The target is HoxO, a hydrogenase expression/formation protein from Cupriavidus necator.

Target sequence: MSTESAMFLAPIPTTDAVPPVIERLVEQHQAAWVDQDSIDDWLAGGGDCVLFIAGDPVRFPECVDVAVVLPELQRVFFNGFRIGVAKREREHEDVLANRFGTQRRPSLVFLRDGAYVSVIAGMRDWDEYVREVRRALAMPTSRPPSIGIPVISAAAGGSCH

Its site is a mostly helical surface, where valines and a tryptophan lie among charged side chains, with a loop alongside. The starting design is a 63-residue minibinder.

Starting sequence: MSRRRRSRGRAKRELIELFLERLRYYKERGRDLSRARKLLSILRKIMSDEEFEELLREVEKIR

Predicted complex (target, then binder):
């Protein structure tokens, strides 16, 4: 028996629950909850920051593994960056991800003095994390990438002179 | 001169408990354990040999 198109429209399972390991980032590792209303205050503290965009743990279960690694990564870099954890409620996570040009979950968005630096998407090997963080702490800020549209902008088109 | 503060033992126990929690989660749900393997390889690089051997002993108890 084949299922007609209704199965392709079924909602993707999600959860509102925050995994305990992610809650512990805020409760025990001095991370801050960040949403679209609080992010500018959080960024105003300055310096190097990492915004953790975890995603839905049902859809992106590796977000829990990233949460385990993140404090250890911070420690190896001598607390050289602050950690913010994006709230998922009321789509705050998507708003923040869009602001920094990030389509993937989980992601670690590196920021300096409120400006974009780079992103690490997905669960990575330890050597890769160390390499990417070292590079992020040393490289200049830039504009975040464009999201979802590989459109030749007026600035990038060959007809723009 | 203030000596370095000791919280490393507590932090290492926390990492062991977090890994065991992840392993039980995957086992109970019948999920691919490859994700646990990547996290384990990270822990091997950041824990001492003694601490990692303790982790492995605790993992065996879950079986």
């Amino acid at each position: 028996m084949s299922t007609e198109s209704a199965m392709f429209l079924a909602p993707i399972p999600t959860t509102d629950a925050v995994p305990p390991v992610i809650e512990r980032l805020v409760e025990q590792h001095q991370a801050a909850w960040v949403d679209q209303d609080s992010i500018d205050d959080w960024l105003a503290g300055g310096g190097d920051c990492v915004l953790f965009i975890a995603g839905d743990p049902v859809r992106f279960p590796e977000c829990v593994d990233v949460a385990v690694v993140l404090p250890e990564l911070q420690r190896v870099f001598f607390n050289g960056f602050r950690i913010g954890v994006a709230k998922r409620e009321r789509e705050h996570e998507d708003v923040l991800a869009n602001r920094f040009g990030t389509q993937r979950r989980p992601s670690l968005v590196f920021l300096r003095d409120g400006a974009y630096v780079s992103v690490i998407a997905g669960m990575r090997d330890w050597d890769e994390y160390v390499r990417e963080v070292r590079r992020a702490l040393a490289m200049p800020t830039s504009r975040p990438p464009s999201i979802g549209i590989p459109v030749i902008s007026a600035a990038a088109g060959g007809s723009c002179h | 001169m203030s000596r370095r503060r000791r919280s490393r033992g507590r932090a290492k126990r926390e990492l062991i408990e977090l890994f065991l929690e992840r392993l039980r989660y995957y086992k109970e749900r019948g999920r691919d354990l490859s994700r646990a393997r990547k996290l384990l390889s990270i822990l091997r690089k950041i824990m001492s040999d003694e601490e990692f051997e303790e982790l492995l002993r605790e993992v065996e108890k879950i079986r």

Binder helix 1 runs past target R24, V64 and D65, while helix 2 meets target V69 and the stretch from M123 to D127. Mutations are always in the binder. All structures and outcomes here come from computation, with no experimental measurement.

## Variant 1

E14→H/L15→K/L39→Q replaces a glutamate hydrogen-bonded to target H29 and leucines resting on target E72 and V68. By the model, binding becomes far less likely. No reliable pose emerges, possibly because two nonpolar contacts turn polar at once.

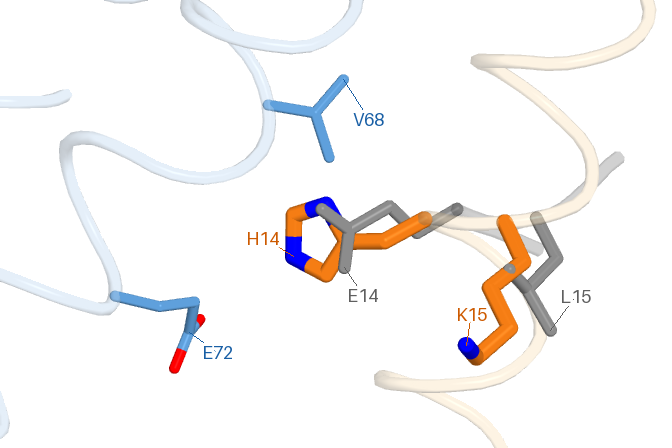
Binder E14→H/L15→K near target V68 and E72, with old side chains gray (overlaid on the new pose), new ones orange and target residues blue. In every panel, a dashed line is a polar contact in that particular model; the text goes by what most predictions agree on, which may be fewer bonds.

## Variant 2

L15→K/I42→D/K45→Y/I46→L changes the leucine on target E72 and three residues around target W126, including the lysine paired with target D127. The set is predicted to be very harmful. The binder has no dependable placement, and a carboxylate in place of hydrophobic I42 is one plausible cause.

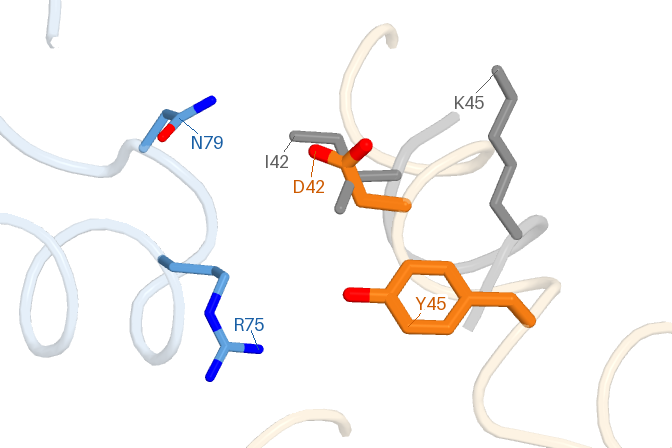
Binder I42→D/K45→Y, old binder overlaid on the new pose, with target R75 and N79.

## Variant 3

L15→I/K38→R alters side chains lying against target E72 and M123, respectively. The model finds this variant less likely to bind. Its pose is uncertain, so contacts cannot explain the cost of such conservative changes.

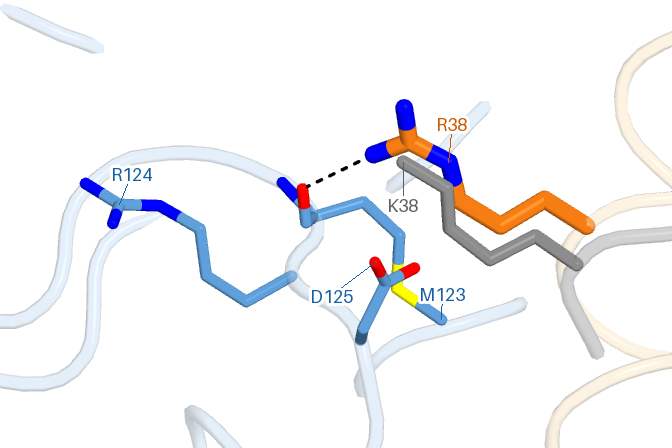
Binder K38→R with target M123, R124 and D125.

## Variant 4

L15→F/E28→A/K38→R changes the same two contacts, plus a glutamate with no stable partner. The predicted harm is large. No clear pose is found; the phenyl ring may be too bulky, though its effect is not isolated.

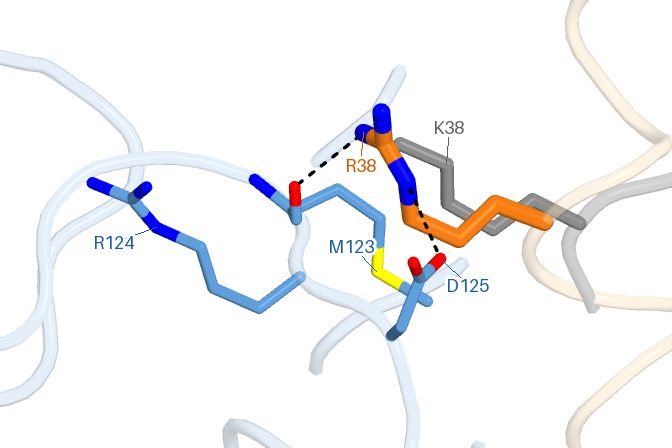
Target M123, R124 and D125 alongside binder K38→R.

## Variant 5

In L15→I/L33→M/S41→R, only the original L15 has a steady partner, target E72. Binding is less likely, by the model. The placement is unresolved, leaving the cause open.

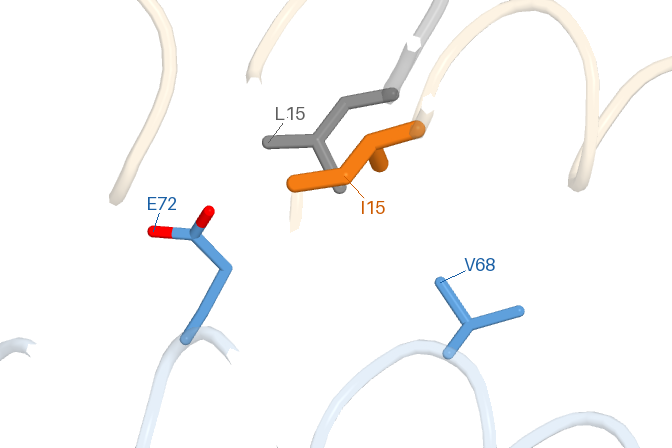
Binder L15→I with target V68 and E72.

## Variant 6

E28→S/S41→R replaces two residues without lasting target contacts. The pair is predicted to be harmless but no help. Binder R41 forms a salt bridge with target D125 while L15 loses its packing against target E72, so gains and losses may cancel.

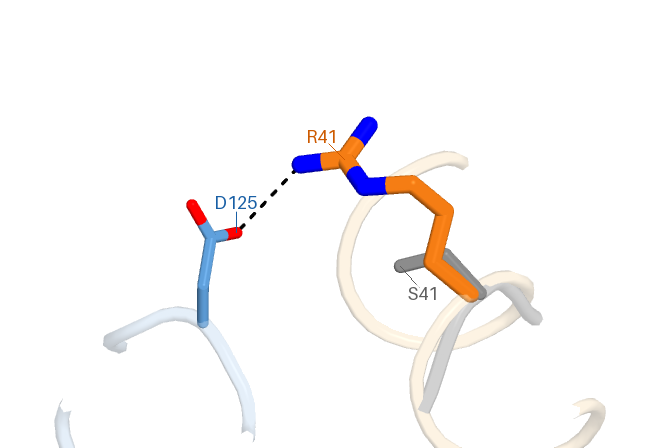
Binder S41→R with target D125.

## Variant 7

A11→S/L15→I/R35→G changes an unengaged alanine, the leucine on target E72, and an arginine grazing target P61, E62 and D65. Modelled binding is about as likely as before. Both S11 and I15 meet target E72, by hydrogen bond and packing respectively, but losses at binder R22 and K45 may offset this. The starting design remains the best so far.

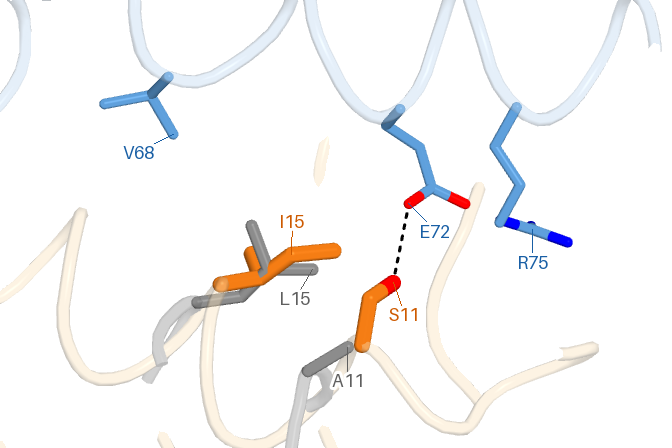
Binder A11→S/L15→I with target V68, E72 and R75.

## Variant 8

L20→V/R35→S/R37→N/K38→R replaces two unengaged residues, the glancing R35 and the lysine against target M123. By the model, it is probably less likely to bind. S35 hydrogen-bonds to target D65 and R38 pairs with target D125, yet binder R22 loses its hydrogen bond to the target P61 backbone. The contacts give no clear explanation.

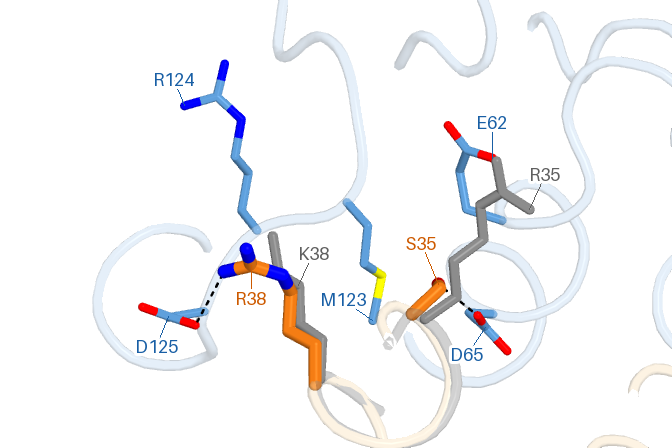
Binder R35→S/K38→R, overlaid in the new pose, with target E62, D65, M123, R124 and D125.

## Variant 9

R5→N/R8→G/L18→H/R35→Q removes three arginines, including R8 near the like-charged target R75, and a leucine lying on target V21 and V68. The set is predicted to be helpful and becomes the best design so far. H18 sits against target V64 and V68 and hydrogen-bonds to target D65. Histidine may suit this boundary between nonpolar and acidic surface, though relief of charge repulsion could also contribute.

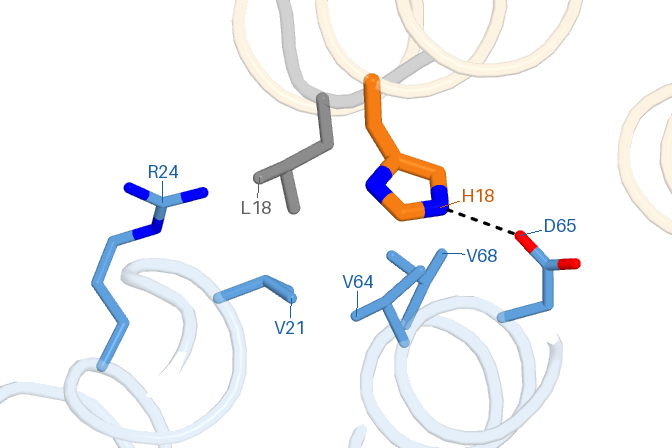
Binder L18→H with target V21, R24, V64, D65 and V68.

## Variant 10

On this new background, L15→I/K38→R changes a leucine brushing target V68 and a lysine that rests on target M123 and hydrogen-bonds to its backbone. The predicted effect is neutral, and the pair is not kept. I15 packs against target V68 and R38 adds a salt bridge to target D125, apparently for little net gain.

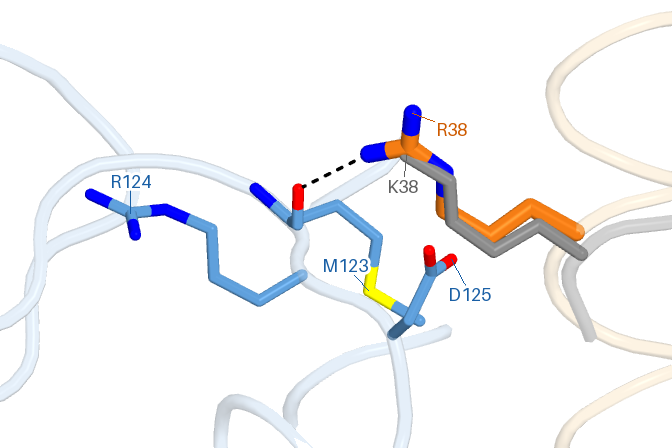
Binder K38→R beside target M123, R124 and D125.

## Variant 11

M1→L/R10→V/E60→A replaces three residues, none in steady contact with the target. The model makes binding more likely, and all three carry forward. V10 nestles against target P71 and E72, with a backbone hydrogen bond to the latter. As the only mutated residue to gain contacts, it is the likeliest contributor, but it is not tested alone.

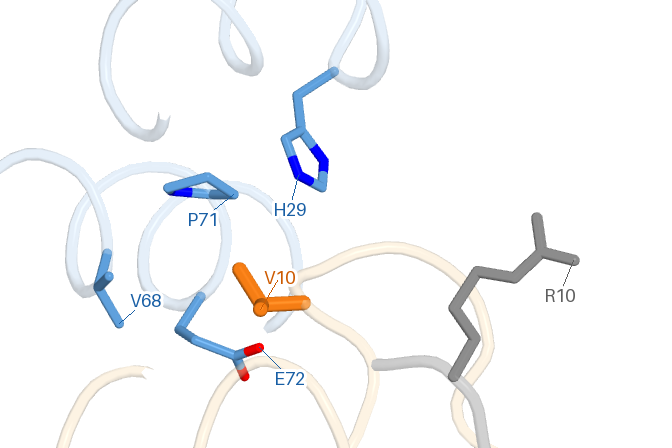
Binder R10→V, overlaid in the new pose, with target H29, V68, P71 and E72.

## Variant 12

G8→Q/G9→Q/E14→Q/R22→N changes loop glycines near target R75 and H29, and the residues salt-bridged to target R24 and D65. Predicted binding is far less likely. No convincing pose remains, plausibly because both ion pairs vanish and asparagine lacks arginine's reach.

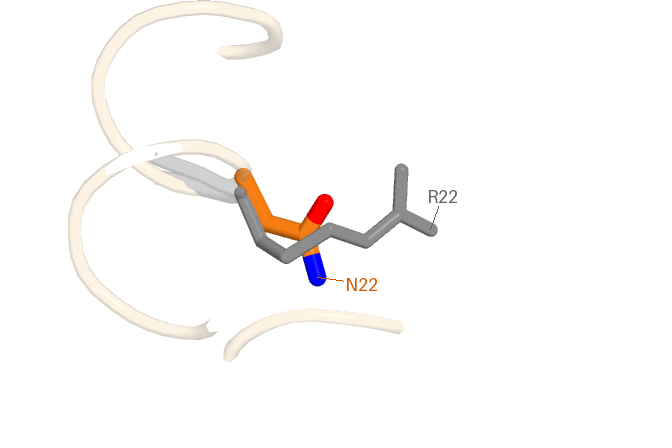
Binder R22→N, overlaid in the new pose, with no target residue close enough to draw.

## Variant 13

G8→S/K38→W/L39→R alters a glycine skimming target R75 and side chains against target M123 and D65. This is predicted to be severely harmful. The model cannot place the binder reliably; two larger neighbors may crowd the face of helix 2.

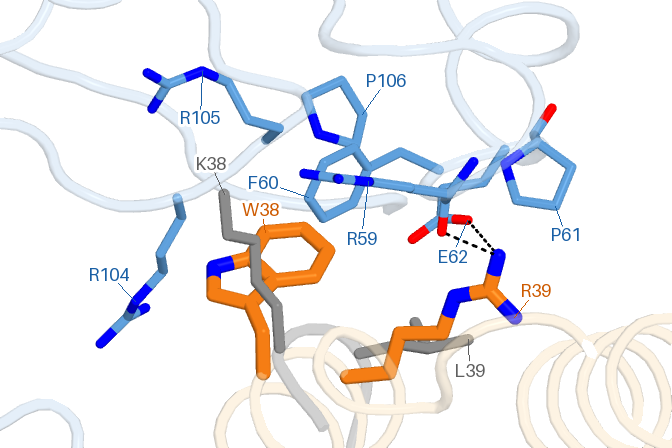
Binder K38→W/L39→R, overlaid in the new pose, with target R59 to E62 and R104 to P106.

## Variant 14

S7→E/L15→I/K38→R/S41→R changes light contacts with target R75 and V68, the lysine on target M123, and unengaged S41. The result is less likely to bind, by the model. Both new arginines pair with target D125, while binder R22 loses its hydrogen bond to target P61 and its packing on target D65. Doubling up on one aspartate may not repay those losses.

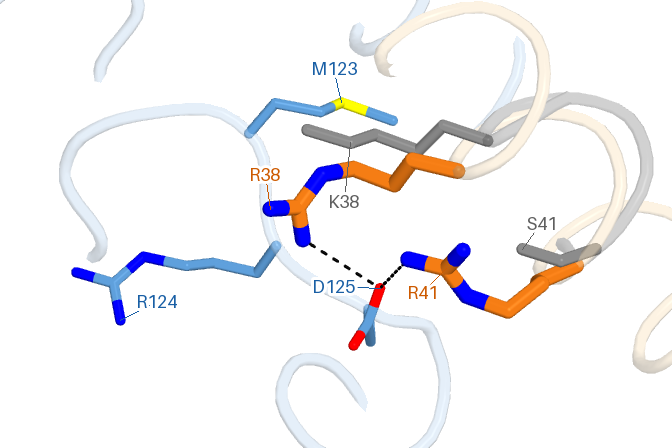
Binder K38→R/S41→R with target M123, R124 and D125.

## Variant 15

G9→A/H18→M/Y26→L/K45→H replaces residues hydrogen-bonded to target H29 and D65, a now unengaged tyrosine, and the lysine paired with target D127. The model predicts great harm. All three polar links disappear and the pose shifts, although M18 and H45 still touch target V68 and W126. This suggests packing alone does not hold the binder in register.

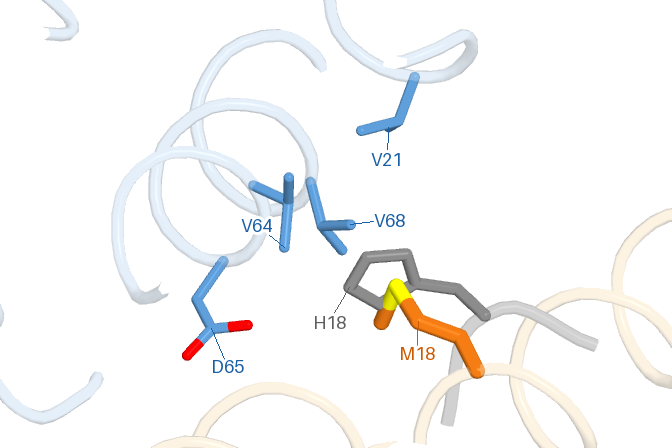
Binder H18→M with target V21, V64, D65 and V68.

## Variant 16

L20→V/K38→R changes a leucine without a stable partner and the lysine against target M123. The pair is predicted to be slightly helpful and joins the best design so far. R38 hydrogen-bonds to the target M123 backbone and pairs with target D125, while V20 stays unengaged. Arginine's broad charged tip may suit this loop, but earlier variants containing it fare no better or worse than their parents, so any benefit seems to depend on context.

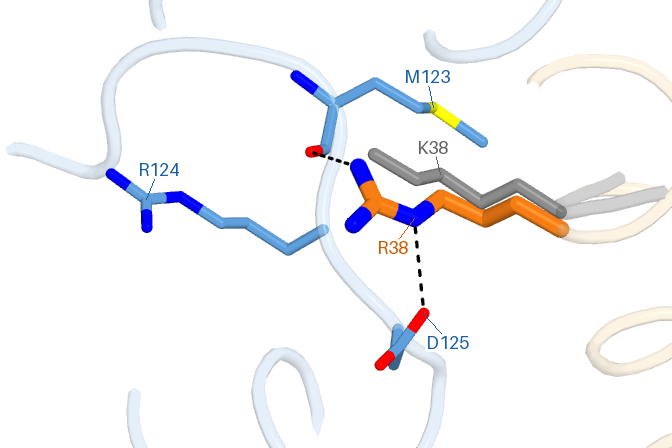
Binder K38→R near target M123, R124 and D125.

## Variant 17

S34→D/Q35→I replaces two helix 2 residues lacking steady contacts. Binding becomes less likely in the model. I35 reaches target M123 and D34 finds no partner, while binder R6 loses its salt bridge to target E72. That loss, or added negative charge near an acidic surface, may be responsible.

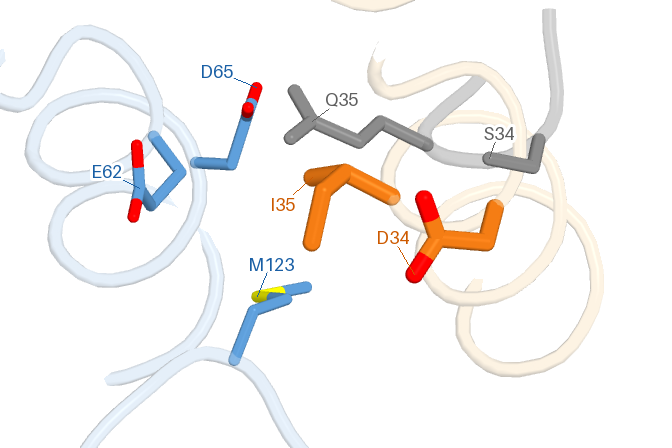
Binder S34→D/Q35→I with target E62, D65 and M123.

## Variant 18

L39→H/K45→Q changes the leucine against target D65 and the lysine that lies on target W126 and pairs with target D127. The pair is predicted to be strongly harmful. No trustworthy pose results, perhaps because helix 2 gives up a nonpolar contact and a salt bridge together.

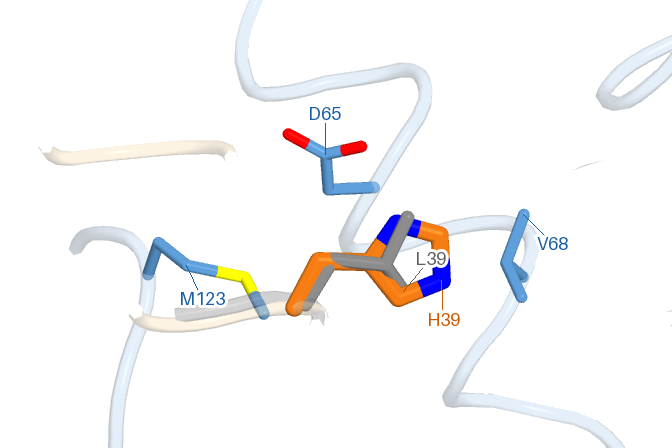
Binder L39→H, overlaid in the new pose, with target D65, V68 and M123.

## The resulting design

Variant 16 is the best overall, carrying M1→L/R5→N/R8→G/R10→V/L18→H/L20→V/R35→Q/K38→R/E60→A. By the model it is far more likely to bind than the starting design, with moderate confidence in the interface.

Final sequence: LSRRNRSGGVAKRELIEHFVERLRYYKERGRDLSQARRLLSILRKIMSDEEFEELLREVAKIR

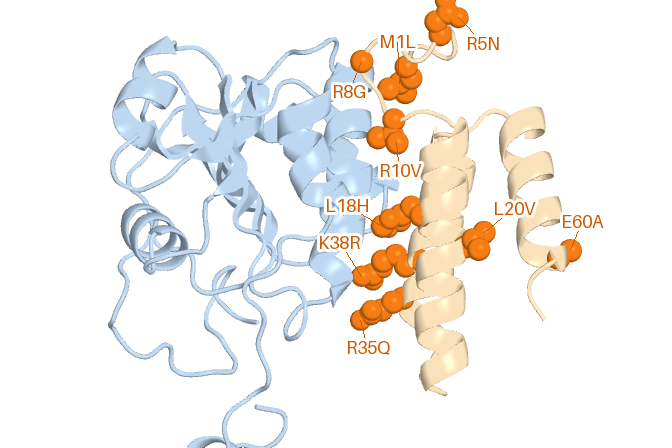
The final complex, with the target pale blue, the binder pale orange and side chains that differ from the start as orange spheres.

Because every variant combines mutations, preferences at single positions are inferences. In the binder's loop and helix 1, the predictions favor a compact nonpolar V10 against target P71, acidic E14 opposite target R24, and H18 and R22, which combine packing near target V64 with polar bonds to target D65. In helix 2, they favor aliphatic L39, I42 and I46, the isoleucines meeting target W126, and a long, positive K45 reaching target D127. Arginine at binder position 38, facing target D125, is at most a modest preference.

The predictions disfavor sets that put polar or charged residues at binder positions 39 and 42, or that remove the salt bridges of binder E14, R22 and K45. Replacing binder L15 features in no improved variant, and extra salt bridges to target D125 do not reliably raise the predicted likelihood of binding.